Client: My target is a C40 family peptidase from Pectinatus: MQYDDLIGIPFKDGGRDKTGLDCWGLAKEIYYRKGIDLPEFNISAMATNRITDALTKNKPLWKKLNKPEEYALVVIKLVCGGWADHVGVCIDNNKFIHAYRRTGVVIDRLPKWQSHIAGFYVPGWLR

The starting nanobody is: QVQLVESGGGLVQTGDSLRLSCAASGRTDSIYTMGWFRQAPGKERELVAAIKWSDGRPYYADFAKGRFTISRDNAKNMLYLRMSSLKPEDTAVYYCAALVDGYAFVRADFYDYWGQGTQVTVSS

The two are predicted to dock like this:
Amino acid sequence: MQYDDLIGIPFKDGGRDKTGLDCWGLAKEIYYRKGIDLPEFNISAMATNRITDALTKNKPLWKKLNKPEEYALVVIKLVCGGWADHVGVCIDNNKFIHAYRRTGVVIDRLPKWQSHIAGFYVPGWLR
Amino acid sequence: QVQLVESGGGLVQTGDSLRLSCAASGRTDSIYTMGWFRQAPGKERELVAAIKWSDGRPYYADFAKGRFTISRDNAKNMLYLRMSSLKPEDTAVYYCAALVDGYAFVRADFYDYWGQGTQVTVSS
């Protein structure tokens, strides 16, 4: 499994190593393995537009996709109508990996979260 | 502006070690990542290794893993590449490069500043 060494790492707010990761920390690690050092920004329990603003605020810009693909970020709203956001990384068109507060780092299914998905994003400068 | 000057290249034999140095000057406080690239005749530039300037986290191309070590000295604004167990296929011009405004550090076309290059030739 591509990410076997990451599965089970506990959730840690602000976590950036194998003793604990938050959702952005996991995305940073996966992208670093591809040779992309994602910007550091504080994704506290903020609204989806704040994550989207961070992804699109400066060049190079992220591109929003209509469907999942490998390595795309999936942005998830954890609370209906709320401002809390969450991010994971797509493995394929059905599954994603995320560091979730209740479980730590796990592989999860996109259909399970479909009503909470705000969008899929890839680095626009790599297209 | 950032200026980069490489040194340490030369002619060595198979199995030898060599250390490349790169002196960075100018507006070095803006550097996000430093990298070593190489270009053999008739080939495109390829990443050898990169290092995140703030914390020293390295990244290595597959061919470099286990043989090459990238390091930096932020106080002196120096970047190093120690190459060991050199082979004839490592023969190339080696370039120091600085990435200021971007995050795709494996892509040569994203690097903002480049040194003049230093020739490394490995004889059999």
């Amino acid at each position: 499994m591509q990410y076997d060494d990451l599965i089970g790492i506990p959730f840690k707010d602000g976590g950036r190593d194998k003793t604990g990761l938050d959702c952005w920390g996991l995305a940073k690690e996966i992208y670093y393995r591809k040779g992309i050092d994602l910007p550091e920004f504080n994704i506290s329990a903020m609204a989806t537009n704040r994550i989207t603003d961070a992804l699109t605020k400066n060049k190079p810009l992220w591109k929003k996709l209509n469907k999942p693909e490998e390595y795309a970020l999936v942005v998830i709203k954890l609370v209906c109508g709320g401002w809390a956001d969450h991010v994971g990384v797509c493995i394929d068109n059905n599954k994603f990996i995320h560091a979730y507060r209740r479980t730590g780092v796990v592989i999860d299914r996109l259909p399970k979260w479909q009503s909470h998905i705000a969008g899929f994003y890839v680095p626009g400068w790599l297209r | 502006q950032v200026q980069l000057v490489e040194s340490g290249g030369g002619l060595v034999q198979t199995g030898d070690s060599l250390r490349l140095s790169c002196a960075a000057s100018g507006r070095t406080d803006s550097i996000y990542t430093m990298g070593w690239f190489r270009q053999a005749p008739g080939k495109e530039r390829e990443l050898v290794a990169a290092i995140k300037w703030s914390d020293g986290r390295p990244y290595y191309a597959d061919f470099a893993k286990g043989r090459f070590t990238i390091s930096r000295d932020n106080a002196k604004n120096m970047l190093y590449l120690r190459m060991s167990s050199l082979k004839p296929e490592d023969t190339a011009v080696y370039y120091c490069a600085a990435l200021v405004d971007g995050y795709a550090f494996v892509r040569a076309d994203f690097y903002d500043y480049w040194g003049q290059g230093t020739q490394v030739t490995v004889s059999s």

How does it sit?

Consultant: Every structure and outcome here is computed, with no lab measurement behind it. Numbering runs sequentially along each chain, not by an antibody scheme.

In the binder's CDR3, Tyr103 and Phe105 form backbone hydrogen bonds with target loop residues Asp37 and Gly35. Val106 rests on target Gly35, and Phe110 on target Trp125. In CDR2, Lys52 and Arg57 form salt bridges with target Asp37 and Glu29. CDR1's Tyr32 hydrogen-bonds to target Asp37. The target has its own Tyr32, which meets binder Arg57 and Phe105.

Client: Categorise the first step, R107S: affinity-enhancing, affinity-reducing or affinity-neutral.

Consultant: Affinity-reducing, by prediction. Arg107 in CDR3 only grazes target Trp125 and Leu126, yet the serine variant cannot be placed reliably. Such light contacts don't explain the decline.

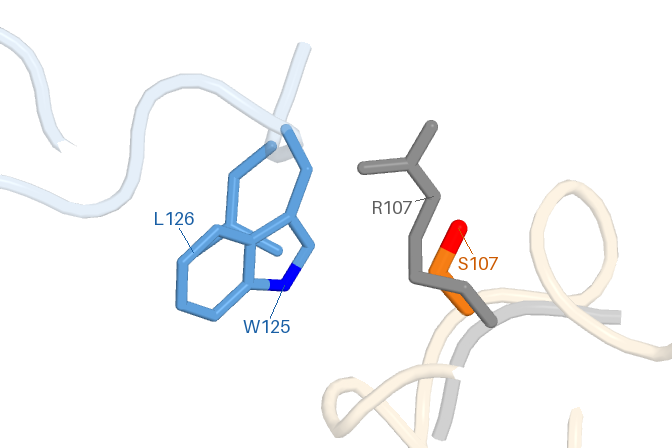
R107S beside target Trp125 and Leu126, with the old side chain gray, the new one orange and target residues blue. The close-ups each come from a single predicted structure, whose polar contacts are dashed; the text goes by what most predictions agree on, which may be fewer bonds.

Client: What would you anticipate from Y59I with Y103M?

Consultant: A decline in predicted binding. Binder Tyr59 brushes target Tyr32, Arg33 and Gly35, while Tyr103 lies against target Asp37, Pro39 and Pro60. With both replaced, the binder's position is uncertain. Aromatic rings stack well on proline, so losing that ring may matter, but neither mutation is isolated.

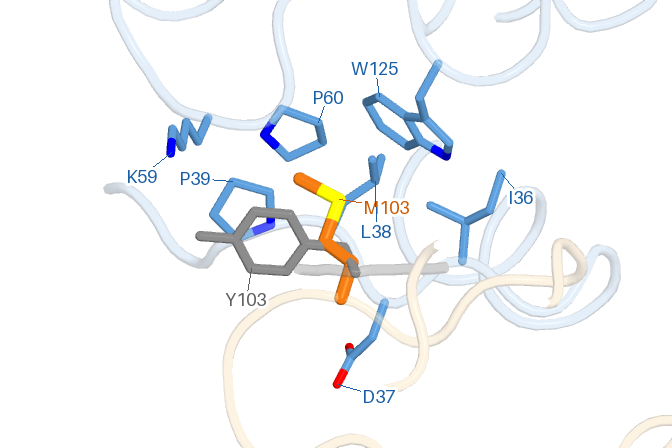
Y103M among target residues including Asp37, Pro39 and Pro60.

Client: True or false: R57V strengthens binding.

Consultant: False; predicted binding gets weaker. Binder Arg57 pairs with target Glu29, leans on target Tyr32 and bonds to it through its own backbone. Valine is short and uncharged, so the missing salt bridge is a plausible cause, though no dependable arrangement emerges to check.

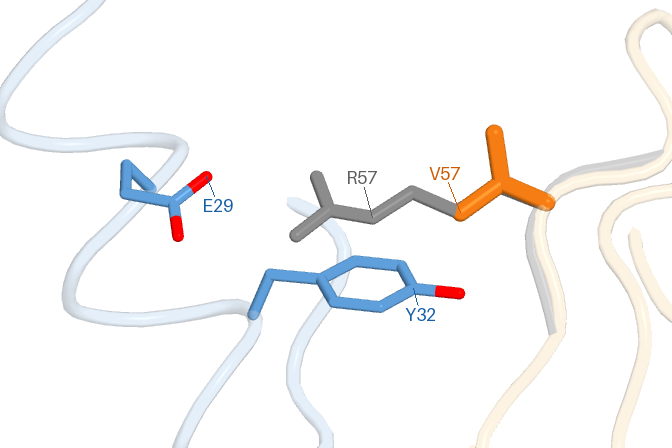
R57V laid onto the earlier design's pose, beside target Glu29 and Tyr32.

Client: Does Y32E with F105H favour or disfavour binding?

Consultant: It is predicted to disfavour binding. Glutamate puts a negative charge where binder Tyr32 bonded to the acidic target Asp37, and histidine replaces a ring nestled against target Tyr32, Gly35, Ile36 and Asp37. Either could hurt, and the new contacts are unclear.

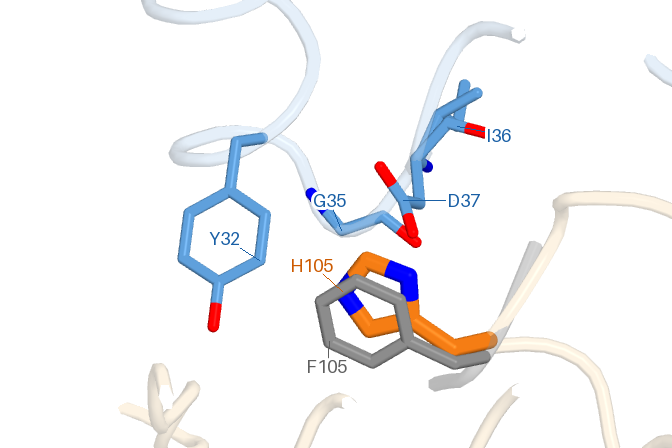
F105H with target Tyr32, Gly35, Ile36 and Asp37.

Client: How would you categorise F105H alone?

Consultant: As affinity-reducing in the prediction. This mutation is enough to leave the docking uncertain. Histidine is smaller and more polar than phenylalanine, which suggests that the patch around target Tyr32 and Ile36 prefers a hydrophobic ring.

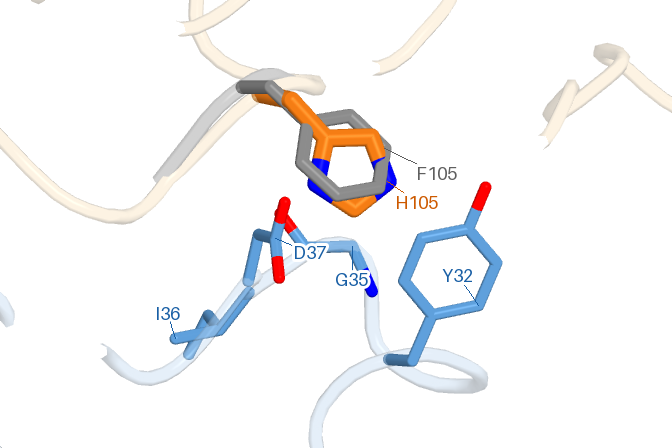
F105H alone, against target Tyr32 and Gly35 to Asp37.

Client: What outcome would you expect from R57E?

Consultant: A predicted decline. The binder's salt-bridge partner for target Glu29 becomes an acid that could repel it, and no trustworthy complex results. Together with the valine result, this suggests that arginine's positive charge and reach matter here.

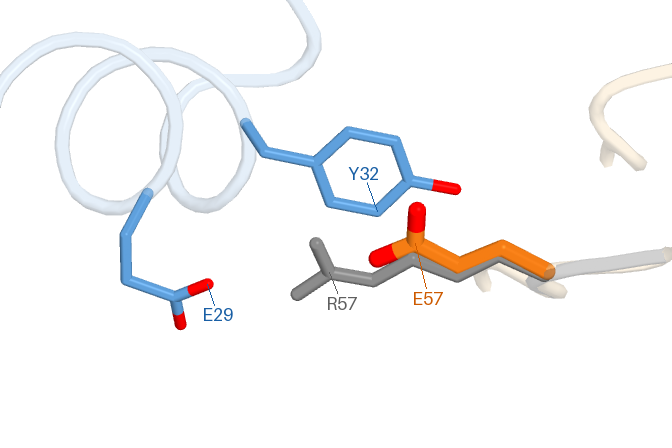
R57E overlaid on the earlier design's pose, near target Glu29 and Tyr32.

Client: True or false: F110R strengthens binding.

Consultant: False; computed binding is essentially unchanged. Binder Phe110 rests against target Trp125, whereas arginine hydrogen-bonds to that residue's backbone, apparently an even trade. The starting design is still the running best.

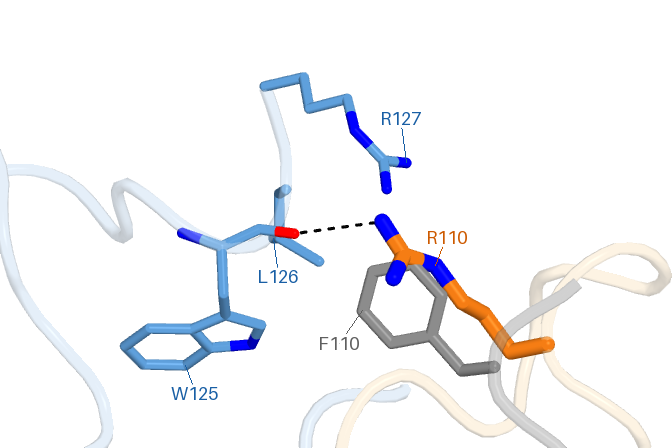
F110R beside target Trp125, Leu126 and Arg127.

Client: Comment on whether Y59W favours or disfavours binding.

Consultant: It strongly favours predicted binding and joins the running best. Where tyrosine only skimmed the surface, CDR2's Trp59 presses against target Tyr32, Arg33 and Gly35 and hydrogen-bonds to the backbone of the first two. Binder Val106 also gains a backbone bond with target Gly35. The larger ring probably fills a gap, with an NH suited to the exposed carbonyls at a helix end.

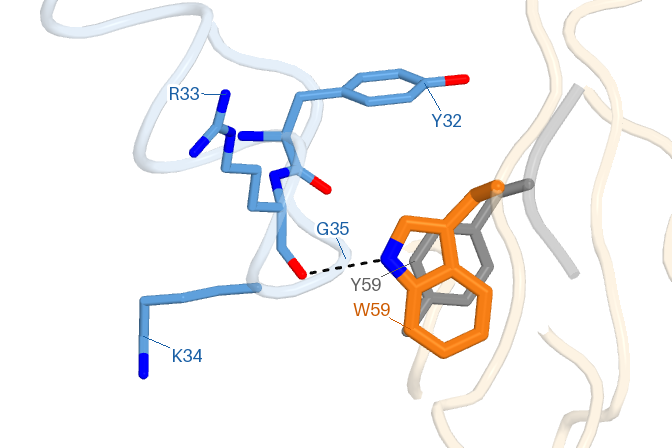
Y59W with target Tyr32, Arg33, Lys34 and Gly35.

Client: Categorise F110N on that background.

Consultant: Affinity-enhancing, by a large predicted margin, so it is carried forward. Binder Asn110 gives up the ring's contact with target Trp125, bonds to the backbone of target Leu126, and lies against target Arg127, bonding to it through its own backbone.

Binder Arg107 gains a bond to target Leu126, and Tyr103 gains packing and a backbone bond with target Arg127 while easing off target Asp37. Since arginine at 110 made little difference, a short polar side chain may be what lets the target's tail settle against CDR3.

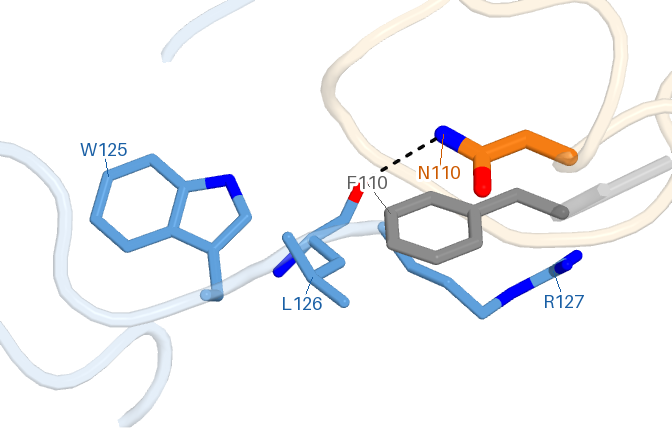
F110N next to target Trp125, Leu126 and Arg127.

Client: If you tried V106T, what would you anticipate?

Consultant: A steep decline in modelled binding. Binder Val106 sits on target Gly35 and shares a backbone bond with it, but threonine hardly reaches target Lys34 and Gly35. Binder Trp59 loses its bond to target Tyr32, Asp101 its bond to target Arg127, and Tyr103 its contact with target Pro39. Threonine has nearly valine's shape, so a hydroxyl this close to the backbone may be the trouble.

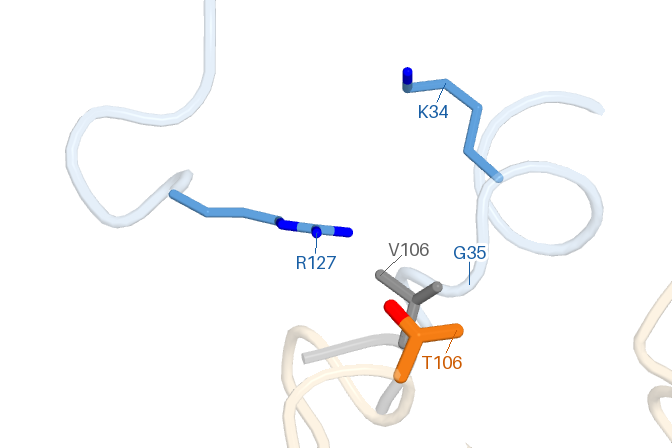
V106T with target Lys34, Gly35 and Arg127.

Client: True or false: F105I with D109W strengthens binding.

Consultant: False; it is predicted to get much weaker. The binder loses Phe105's flat ring against the target loop, and Asp109, which only brushed target Arg127, becomes bulky. Poorer packing or crowding could be responsible, but the variant has no reliable placement and the two effects cannot be separated.

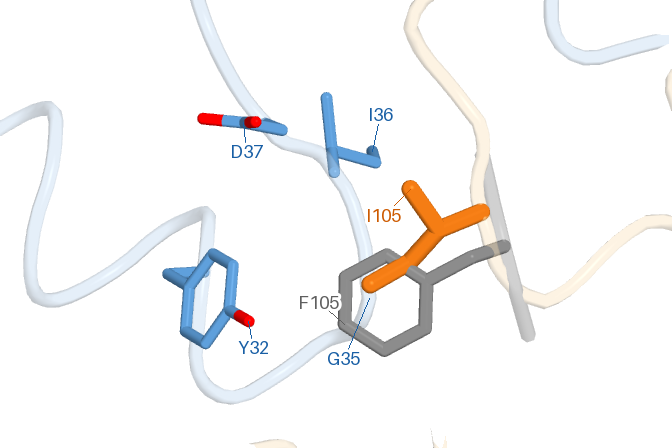
F105I beside target Tyr32, Gly35, Ile36 and Asp37.

Client: Does A104L favour or disfavour binding?

Consultant: It strongly disfavours it in the prediction. Binder Ala104 lightly touches both the target loop, at Gly35 and Ile36, and the tail, at Leu126 and Arg127. Leucine adds packing against target Ile36 and Trp125, but binder Asp101 and Tyr103 lose their hold on target Arg127. The extra bulk probably takes space the tail needs.

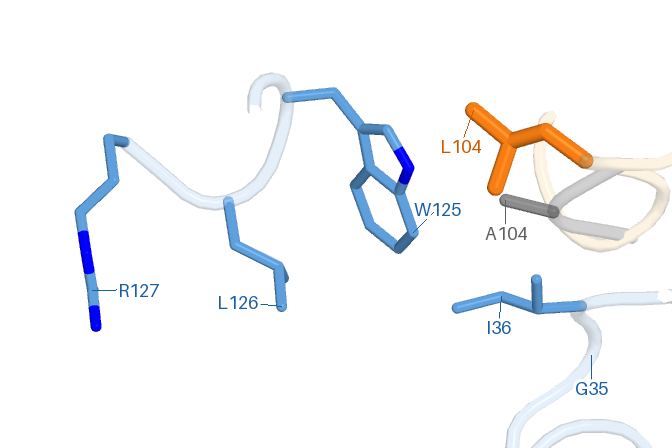
A104L among target Gly35, Ile36 and Trp125 to Arg127.

Client: Which category fits Y32K with V106Y?

Consultant: Affinity-enhancing, as computed, and both mutations enter the running best. Binder Tyr106 keeps the backbone bond and packing with target Gly35 and extends to target Ile36. Binder Lys32 loses tyrosine's bond to target Asp37 and finds no lasting partner. The broader packing could explain the gain, but this step cannot credit either mutation alone.

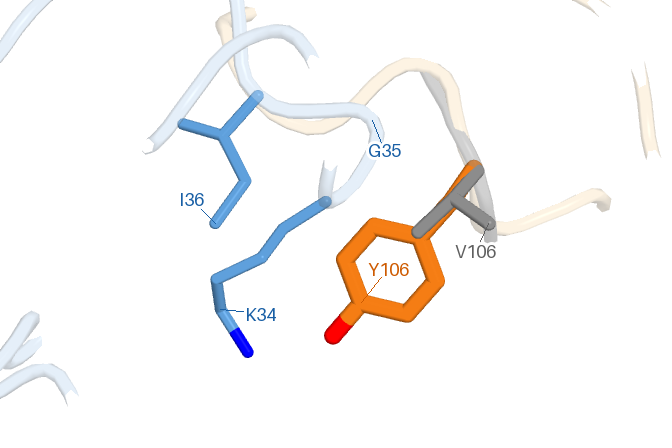
V106Y beside target Lys34, Gly35 and Ile36.

Client: What would you expect from K52M?

Consultant: Essentially no change in predicted binding, so Lys52 stays. Methionine forfeits the salt bridge with target Asp37 but lies against it and target Tyr32. Binder Pro58 gains a backbone bond to that tyrosine, and Tyr103 regains packing against target Asp37. These additions seem to offset the lost charge pair.

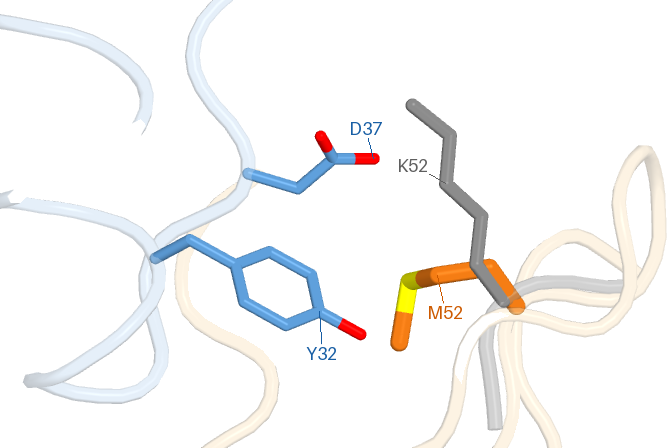
K52M with target Tyr32 and Asp37.

Client: True or false: W59Y with Y103I strengthens binding.

Consultant: False; modelled binding weakens. Binder Tyr59 rests on target Gly35 without tryptophan's bonds to the helix end. Ile103 keeps its backbone bonds and contact with target Pro60, but trades target Pro39, Trp125 and Arg127 for Ile36 and Asp37 as packing partners. Binder Asp101, Asn110 and Asp112 also lose bonds to target Arg127. Both mutations may contribute.

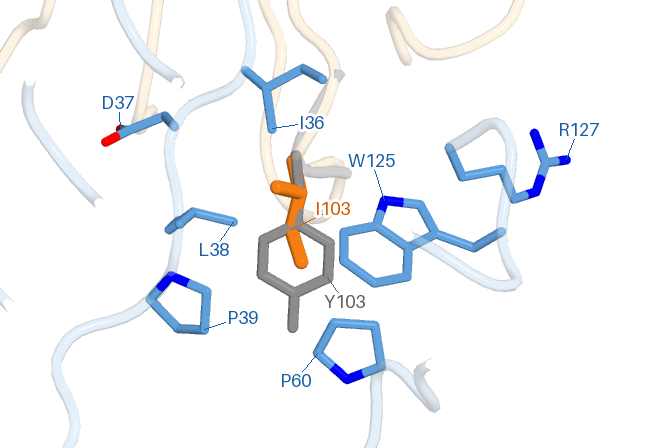
Y103I among target residues including Asp37, Pro39, Pro60 and Arg127.

Client: Comment on whether F105Q with N110Y favours binding.

Consultant: It is expected to disfavour binding heavily. Binder Gln105 keeps the backbone bond with target Gly35 but no longer packs against it or Ile36. Binder Tyr110 turns to target Trp125 in place of Leu126 and Arg127, and binder Asp101 and Tyr103 release Arg127 too. Loop and tail both lose contacts, so the blame cannot be assigned to one mutation.

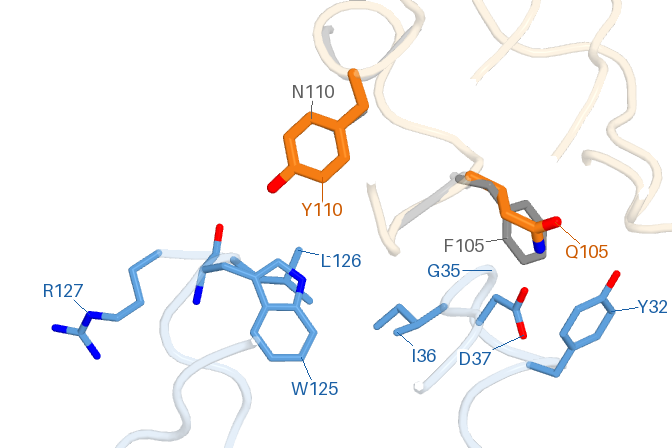
F105Q and N110Y with target Tyr32, Gly35 to Asp37 and Trp125 to Arg127.

Client: Which design is best overall?

Consultant: The one carrying Y32K, Y59W, V106Y and F110N. Its interface is modelled with confidence, and it is predicted to bind far better than the start: QVQLVESGGGLVQTGDSLRLSCAASGRTDSIKTMGWFRQAPGKERELVAAIKWSDGRPWYADFAKGRFTISRDNAKNMLYLRMSSLKPEDTAVYYCAALVDGYAFYRADNYDYWGQGTQVTVSS

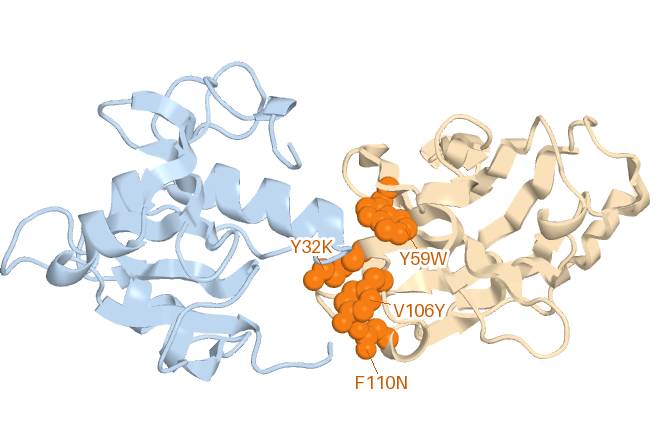
The whole final complex, with the target pale blue, the binder pale orange and side chains that differ from the start as orange spheres.

Client: So what does this target want from a binder?

Consultant: The predictions favour holding three neighbouring features together. At the target helix, they favour binder Arg57 to pair with Glu29, and tryptophan at 59 to cover the helix end and bond to its backbone.

Along the target's Gly35 to Asp37 loop, they favour backbone pairing by CDR3, supported by aromatic side chains: phenylalanine at 105 and, on evidence from paired mutations only, tyrosine at 103 and 106. Binder position 52 accepts lysine or methionine.

At the target's tail, they favour a small Ala104 and a short, polar Asn110, with binder Arg107 holding target Leu126 and binder Asp101 and Asp112 holding target Arg127.

They argue against valine or an acid at binder position 57, polar replacements at 105, threonine at 106, serine at 107 and bulk at 104. Extra packing appears to be a poor bargain when it costs the grip on target Arg127.